Q: How can a small protein cover greasy helical side chains while also satisfying the backbone hydrogen bonds of a neighboring strand? That is the problem facing a 67-residue minibinder at this site on fatty acyl-CoA reductase from Mesangiospermae.

Target: MELGSVIQVLENKTILVTGATGFLAKIFVEKILRVQPNVKKLYLLVRAADAKSASQRLQNEVIAKDLYRVLREKLGANWNSFISEKVTSVPGDITLENLGVKDSNLVEEMWREVNIVVNVAATTNFDDRYDVH

Starting binder: DDYPEITIIIGGRYATVRIRGDTIEAEFRTRESPLPGLRPPSSEEAREELLREALAFAIEVARDYLQ

The predicted pose of the binder on its target:
């Protein structure tokens, strides 16, 4: 499978990413933004009390990291506008109903727009817990 | 033993990439995901194509993780 073909199928797609502060998720998000800048939007689900806290976590724990340095430098003055257009942090919790998203307008927007859900986890003994009863 | 995992979900179907040590394991799951796809492509053929291509992307992400 050629990477170029894979990149094209993600064009104009809206993707919900969970586990977004984990290292694997940061690599996933950075690679999409770098190789398919025409993705429509990424919603990054983060555990946070509200939209302000979620935005701060996105800034501090994801896009300010050194992993994003080359992309940030490439975009230069356009970095903030690119991130504002392409990335939305979502306060929530994957274990809760409606992903714990309290903003009903945001829930409706996500249900209408999201094409792909990507759950990223650092699985710690998940298989061991599968048989617990 | 932590092994990081990416699950791609489209229209209630999913594929998983798991990193175990320095090995990448990828598979299509036969059962529905606990996280339903929200607005998948309109045809089942387009959904399967998108899932397969997204899985290939996730494998490349896993390779980057192992570098």
């Amino acid at each position: 499978m050629e990477l170029g073909s894979v990149i094209q199928v993600l064009e104009n797609k809206t993707i919900l990413v969970t586990g977004a502060t984990g290292f694997l998720a940061k690599i996933f998000v950075e690679k999409i933004l770098r190789v398919q800048p025409n993705v429509k939007k990424l919603y990054l689900l983060v555990r946070a009390a509200d939209a302000k806290s979620a935005s701060q976590r996105l800034q501090n724990e994801v896009i300010a990291k050194d992993l994003y340095r080359v992309l940030r430098e490439k975009l230069g003055a356009n970095w903030n506008s690119f991130i504002s257009e392409k990335v939305t942090s979502v306060p929530g919790d994957i274990t809760l109903e409606n992903l714990g998203v309290k903003d009903s307008n945001l829930v409706e927007e996500m249900w209408r727009e999201v094409n792909i859900v990507v759950n990223v986890a650092a699985t710690t003994n998940f298989d061991d817990r599968y048989d617990v009863h | 033993d932590d092994y990081p995992e990416i699950t791609i979900i489209i229209g209630g179907r999913y594929a998983t990439v798991r990193i175990r040590g320095d090995t990448i394991e990828a598979e299509f799951r036969t059962r529905e995901s606990p996280l339903p796809g929200l607005r998948p492509p309109s045809s089942e053929e387009a959904r399967e194509e998108l899932l397969r291509e997204a899985l290939a992307f996730a494998i490349e992400v896993a390779r980057d993780y192992l570098q």

A: Each candidate mutates the baseline, the best design so far, and replaces it only by improving on it. All structures and binding verdicts here are computed, not measured.

Q: Would R39E with Y65F be a step backward?

A: No, predicted binding stands still. Binder Glu39 loses arginine's hydrogen bonds to target Arg112 and Val114. Binder Phe65 still covers target Phe23, Leu24 and Ile27, suggesting the tyrosine hydroxyl is dispensable.

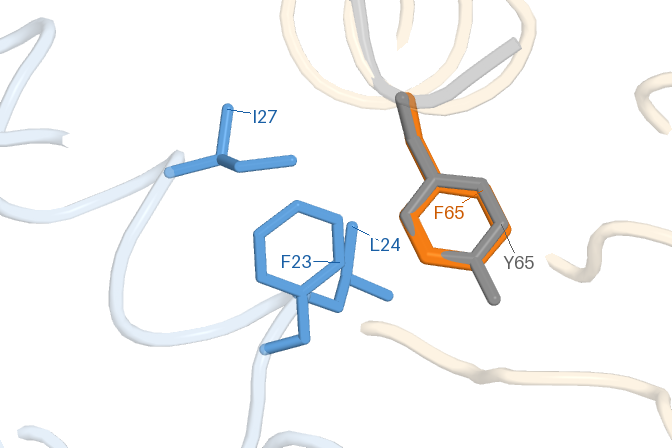
Y65F beside target Phe23, Leu24 and Ile27, with the old side chain gray, the new orange and target residues blue. The close-ups each come from a single predicted structure, whose polar contacts are dashed; the text counts only contacts that most of the models share.

Q: Would R39K with L50T compromise the binder's hold?

A: Unlikely; the modelled hold stays similar, though the pose shifts. Binder Lys39 touches target Trp111 in place of the old hydrogen bonds, while binder Thr50 keeps target Val9 but loses Lys13 and Ile116.

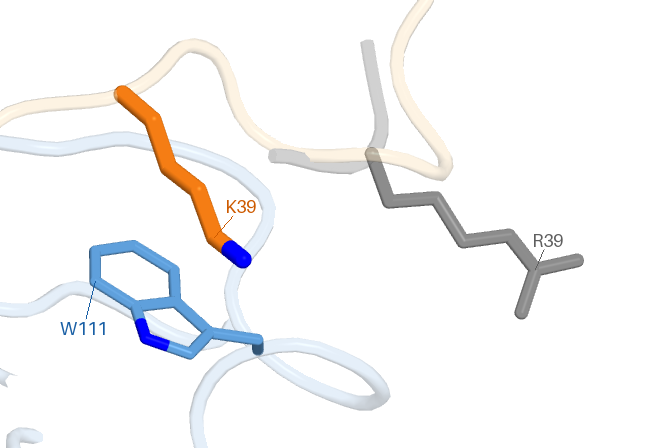
R39K near target Trp111, with the old binder laid onto the new pose.

Q: Is Y65V affinity-enhancing, affinity-reducing or neutral?

A: Affinity-reducing, by prediction. Tyrosine spans target Phe23, Leu24 and Ile27, whereas valine reaches only Ile27, and binder Ile19 also loses target Leu24. This greasy patch seems to need a ring's reach.

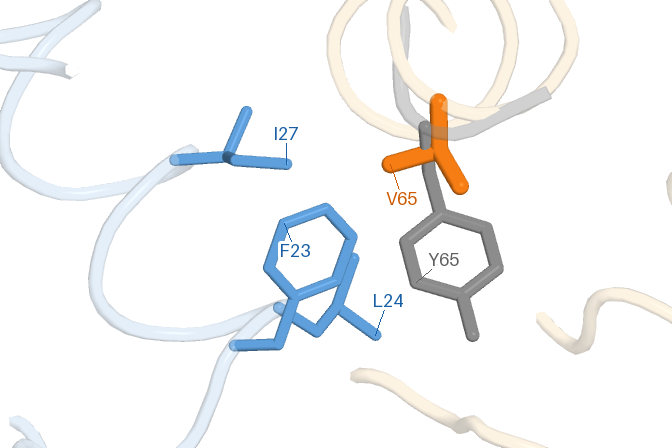
Y65V beside target Phe23, Leu24 and Ile27.

Q: Would R39K alone set the binder back?

A: No, computed binding hardly moves. Lysine keeps the backbone bond to target Val114, rests against Arg112 instead of hydrogen-bonding to it, and adds a backbone bond to Asn115.

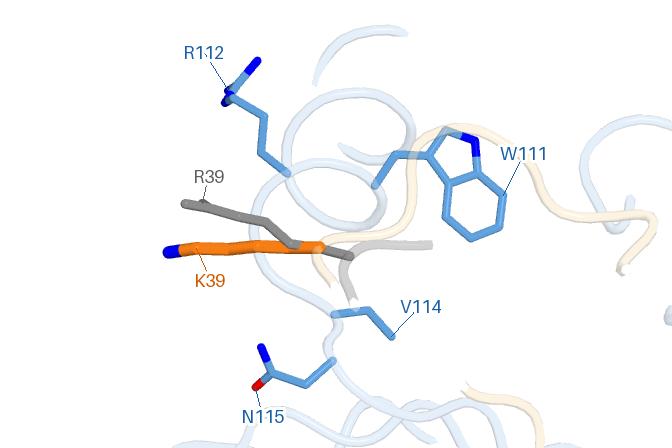
R39K among target Trp111, Arg112, Val114 and Asn115.

Q: Would D2S with E53A loosen the hold?

A: Unlikely; it is predicted to tighten, and both mutations enter the baseline. Binder Ser2 settles against target Thr124, which aspartate only grazes. Binder Ala53 meets target Val6 as well as Val9, and those valines plausibly prefer a methyl group to a charge.

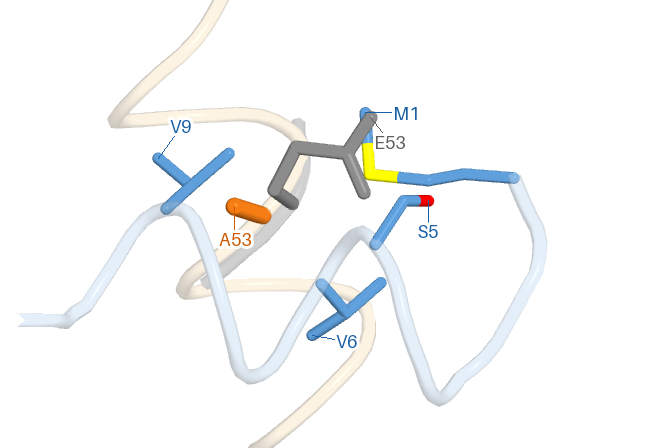
E53A near target Met1, Ser5, Val6 and Val9.

Q: How would you classify the reversal S2D?

A: Neutral for predicted affinity. Aspartate again only skims target Thr124 and its neighbors, so E53A probably accounts for the previous gain. Binder Ser2 stays.

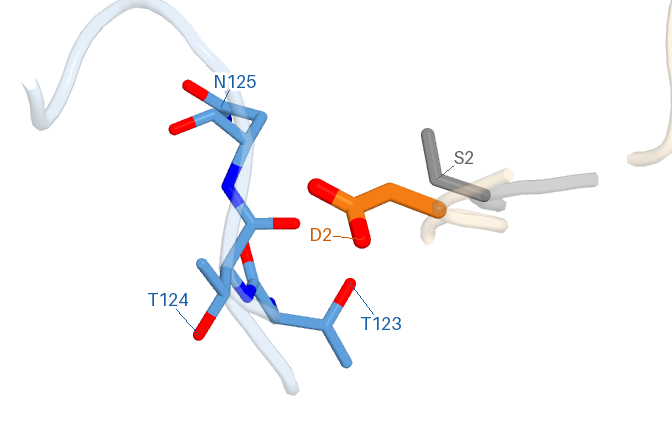
S2D beside target Thr123, Thr124 and Asn125.

Q: Would L38F be a step backward?

A: No, a predicted step forward, and it is kept. In this binder loop, leucine touches target Trp111, Val114 and Val117. Phenylalanine also reaches Leu16, Leu99 and Met110, apparently filling a hydrophobic pocket more completely.

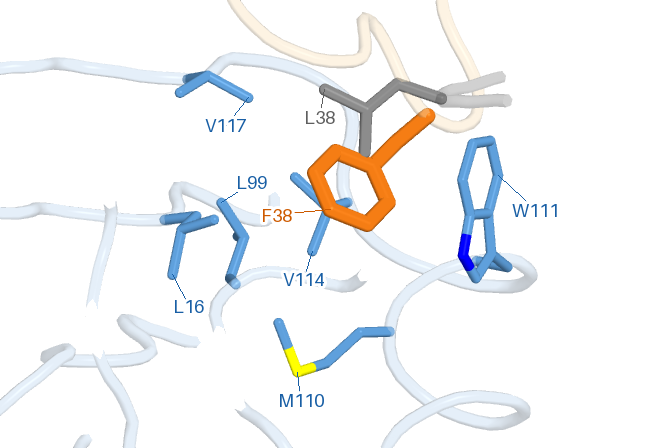
L38F among target Leu16, Leu99, Met110, Trp111, Val114 and Val117.

Q: Would I8V, I9A and R39K together weaken the grip?

A: Unlikely; the modelled grip strengthens, and all three carry forward. On the binder's first strand, Val8 still touches target Val118, while Ala9 gives up packing against target Val117 but retains their backbone bond. Binder Lys39 bonds to the backbone of target Trp111 and Val114, dropping the bonds to Arg112 and Asn115. These contacts don't single out a cause.

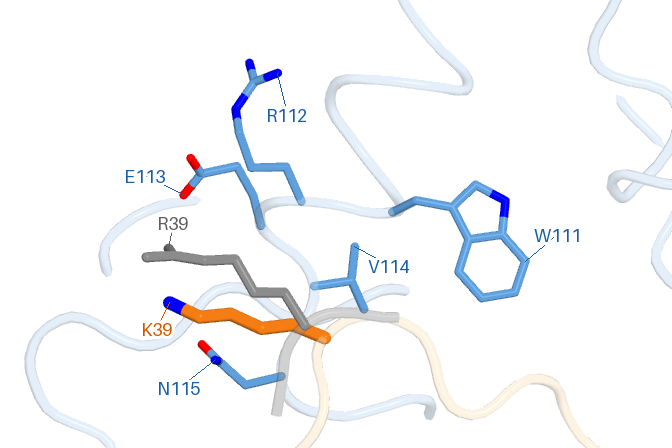
R39K beside target Trp111 through Asn115.

Q: Is reverting with K39R enhancing, reducing or neutral?

A: Neutral, as computed. Arginine restores the bonds to target Arg112 and Asn115 and loses the one to Trp111. Lysine stays, but the preceding gain probably comes from I8V, I9A or both.

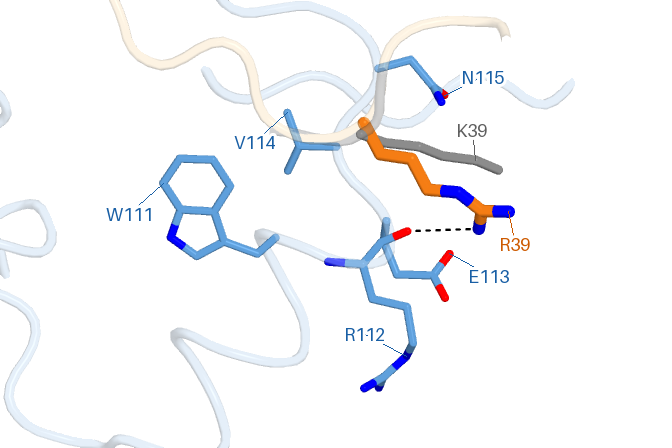
K39R beside target Trp111 through Asn115.

Q: Would Y3R, P4V and E60R be a setback?

A: Yes, predicted binding worsens greatly. Binder Arg3 keeps its backbone bond to target Thr123 but loses Thr124, and binder Arg60 only brushes target Leu3, where glutamate rests against it. Binder Val4 gains target Leu24 as binder Ile6 and Ile19 lose it. Strand packing may be disturbed, though no single mutation can be blamed.

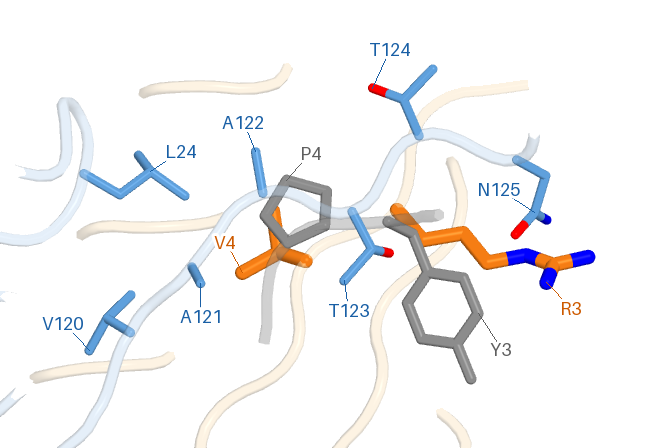
Y3R and P4V near target Leu24 and Val120 through Asn125.

Q: Would A9V with K39W compromise the hold?

A: Yes, a weaker hold is expected. Binder Val9 preserves the backbone bond to target Val117, but binder Trp39 finds no lasting contact, losing the bonds to target Trp111 and Val114. Since the earlier glutamate there detaches without evident cost, that loss may not be the whole explanation.

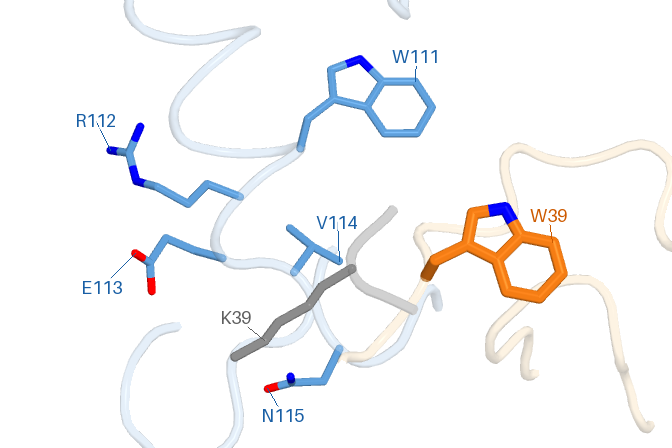
K39W near target Trp111 through Asn115.

Q: Which class does F38Y fall into?

A: Affinity-reducing, in the predictions. The ring keeps target Leu16, Trp111, Val114 and Val117 but loses Leu99 and Met110. A hydroxyl probably fits poorly in so oily a pocket.

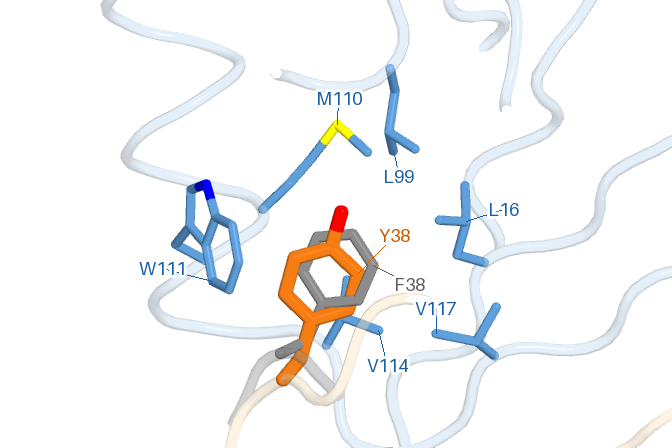
F38Y among target Leu16, Leu99, Met110 and Trp111.

Q: Would the binder lose ground with I10V and A53S?

A: No, modelled binding stays level. Binder Val10 still meets target Ile116, and binder Ser53 still meets target Val6 and Val9. Smallness may matter more than greasiness at binder position 53.

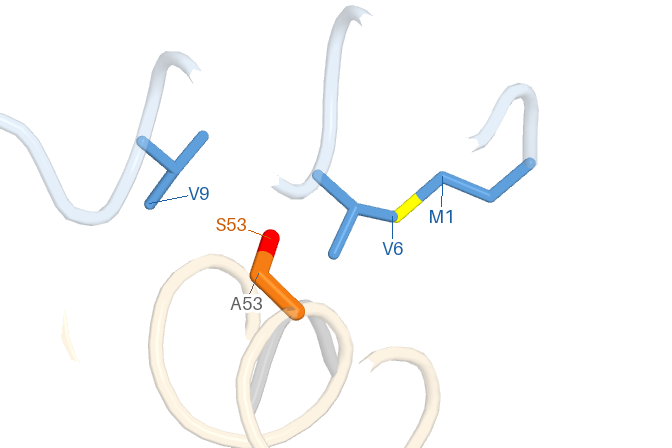
A53S beside target Met1, Val6 and Val9.

Q: Would I10M, P36A and A56G undermine the grip?

A: Yes, the predicted grip is far weaker. Binder Met10 retains target Ile116, Ala36 loses proline's faint contacts, and Gly56 nearly lets go of target Val6. Removing a loop proline and putting glycine in a helix could both add flexibility, but their effects aren't separated.

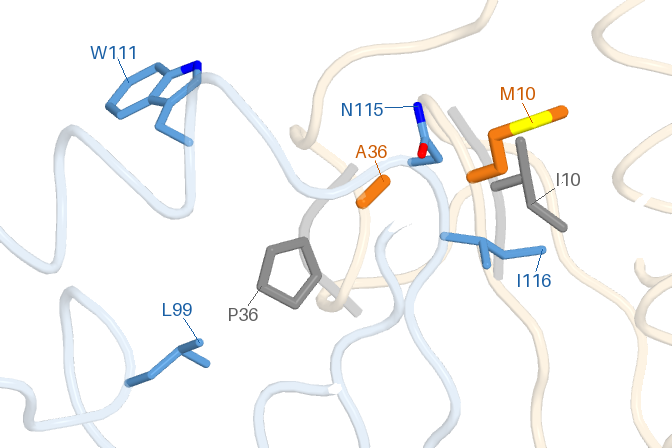
I10M and P36A near target Leu99, Trp111, Asn115 and Ile116.

Q: How do S2I, E5R and D64E together classify?

A: Neutral for computed affinity. Binder position 2 moves from target Thr123 to Ala122, and binder Arg5 adds a hydrogen bond to target Asn119. Binder Glu64 keeps the salt bridge to target Lys31 and adds one to Arg34, perhaps offset by repulsion from target Glu30.

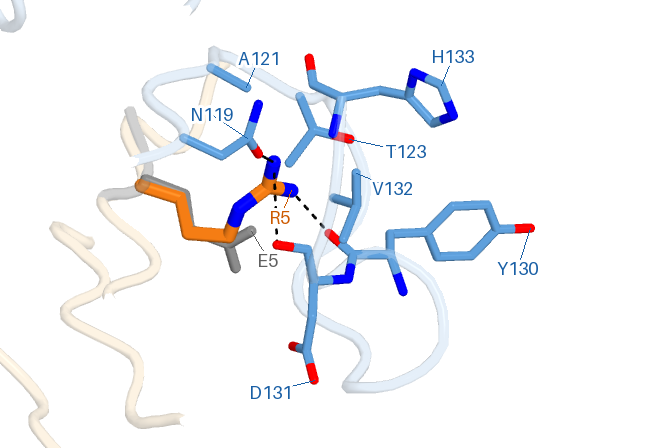
E5R near target Asn119, Ala121 and Thr123.

Q: Would D1L, Y3F and E5Q be a step backward?

A: No, the prediction is more like standing still. Binder position 1 still only grazes target Thr124. Binder Phe3 loses that threonine, but Phe3 and Gln5 keep their backbone bonds to target Thr123 and Ala121, which need no particular side chain.

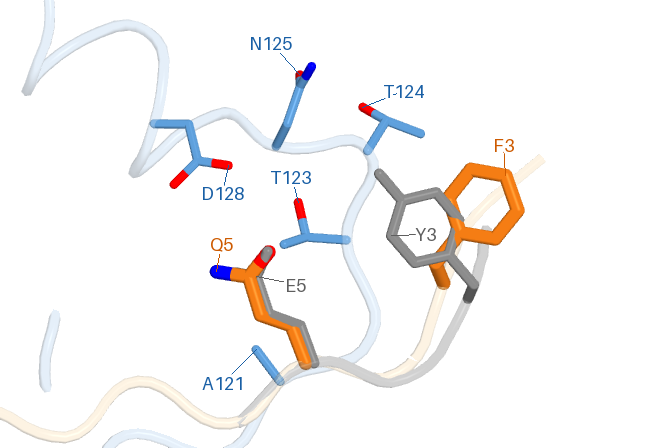
E5Q and Y3F near target Ala121, Thr123 and Thr124.

Q: Would S2K with I6S compromise the hold?

A: Yes, severely, according to the prediction. Binder Lys2 keeps little of serine's contact with target Thr123, and binder Ser6 loses isoleucine's packing against target Leu24. Since binder position 2 tolerates other changes, I6S is the likelier cause.

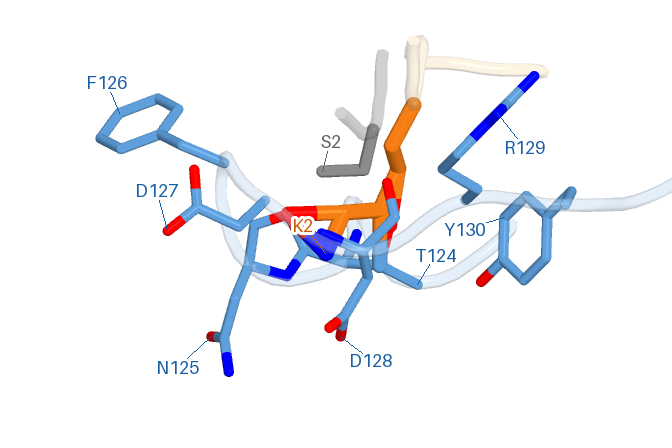
S2K near target Thr124 through Tyr130.

Q: Which design comes out best overall?

A: The baseline carrying D2S, I8V, I9A, L38F, R39K and E53A. It is predicted to bind far better than the start, with a confidently modelled interface.

Final binder: DSYPEITVAIGGRYATVRIRGDTIEAEFRTRESPLPGFKPPSSEEAREELLRAALAFAIEVARDYLQ

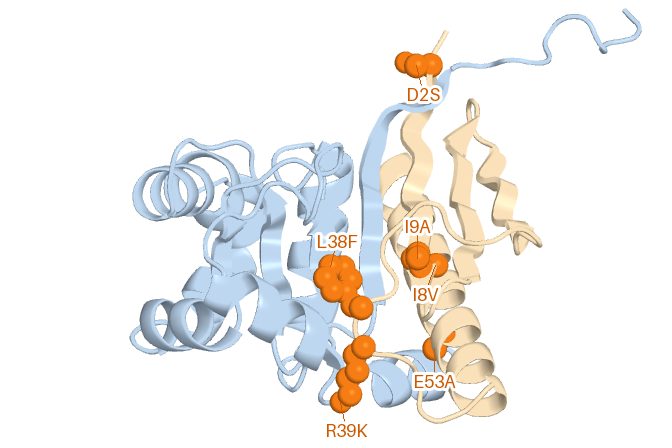
The final complex, with the target pale blue, the binder pale orange and side chains that differ from the start as orange spheres.

Q: What does this target want from a binder?

A: The predictions favor a strand whose positions 3, 5, 7 and 9 pair with the backbone of target Thr123, Ala121, Asn119 and Val117. On that binder strand, they favor hydrophobic Ile6 and the compact pair Val8 and Ala9. In the binder's loop, Phe38 suits the pocket around target Trp111, while lysine or arginine serves at 39. The binder's helix does best with a small residue at 53 and an aromatic ring at 65. Its Phe57 and Val61 cover target Phe28, though neither is varied, and an acid at 64 pairs with target Lys31.

The predictions argue against tyrosine at binder position 38 and valine at 65. With less certainty, because these mutations come in groups, they also discourage serine at 6, tryptophan at 39, glycine at 56 and replacing the prolines at 4 and 36.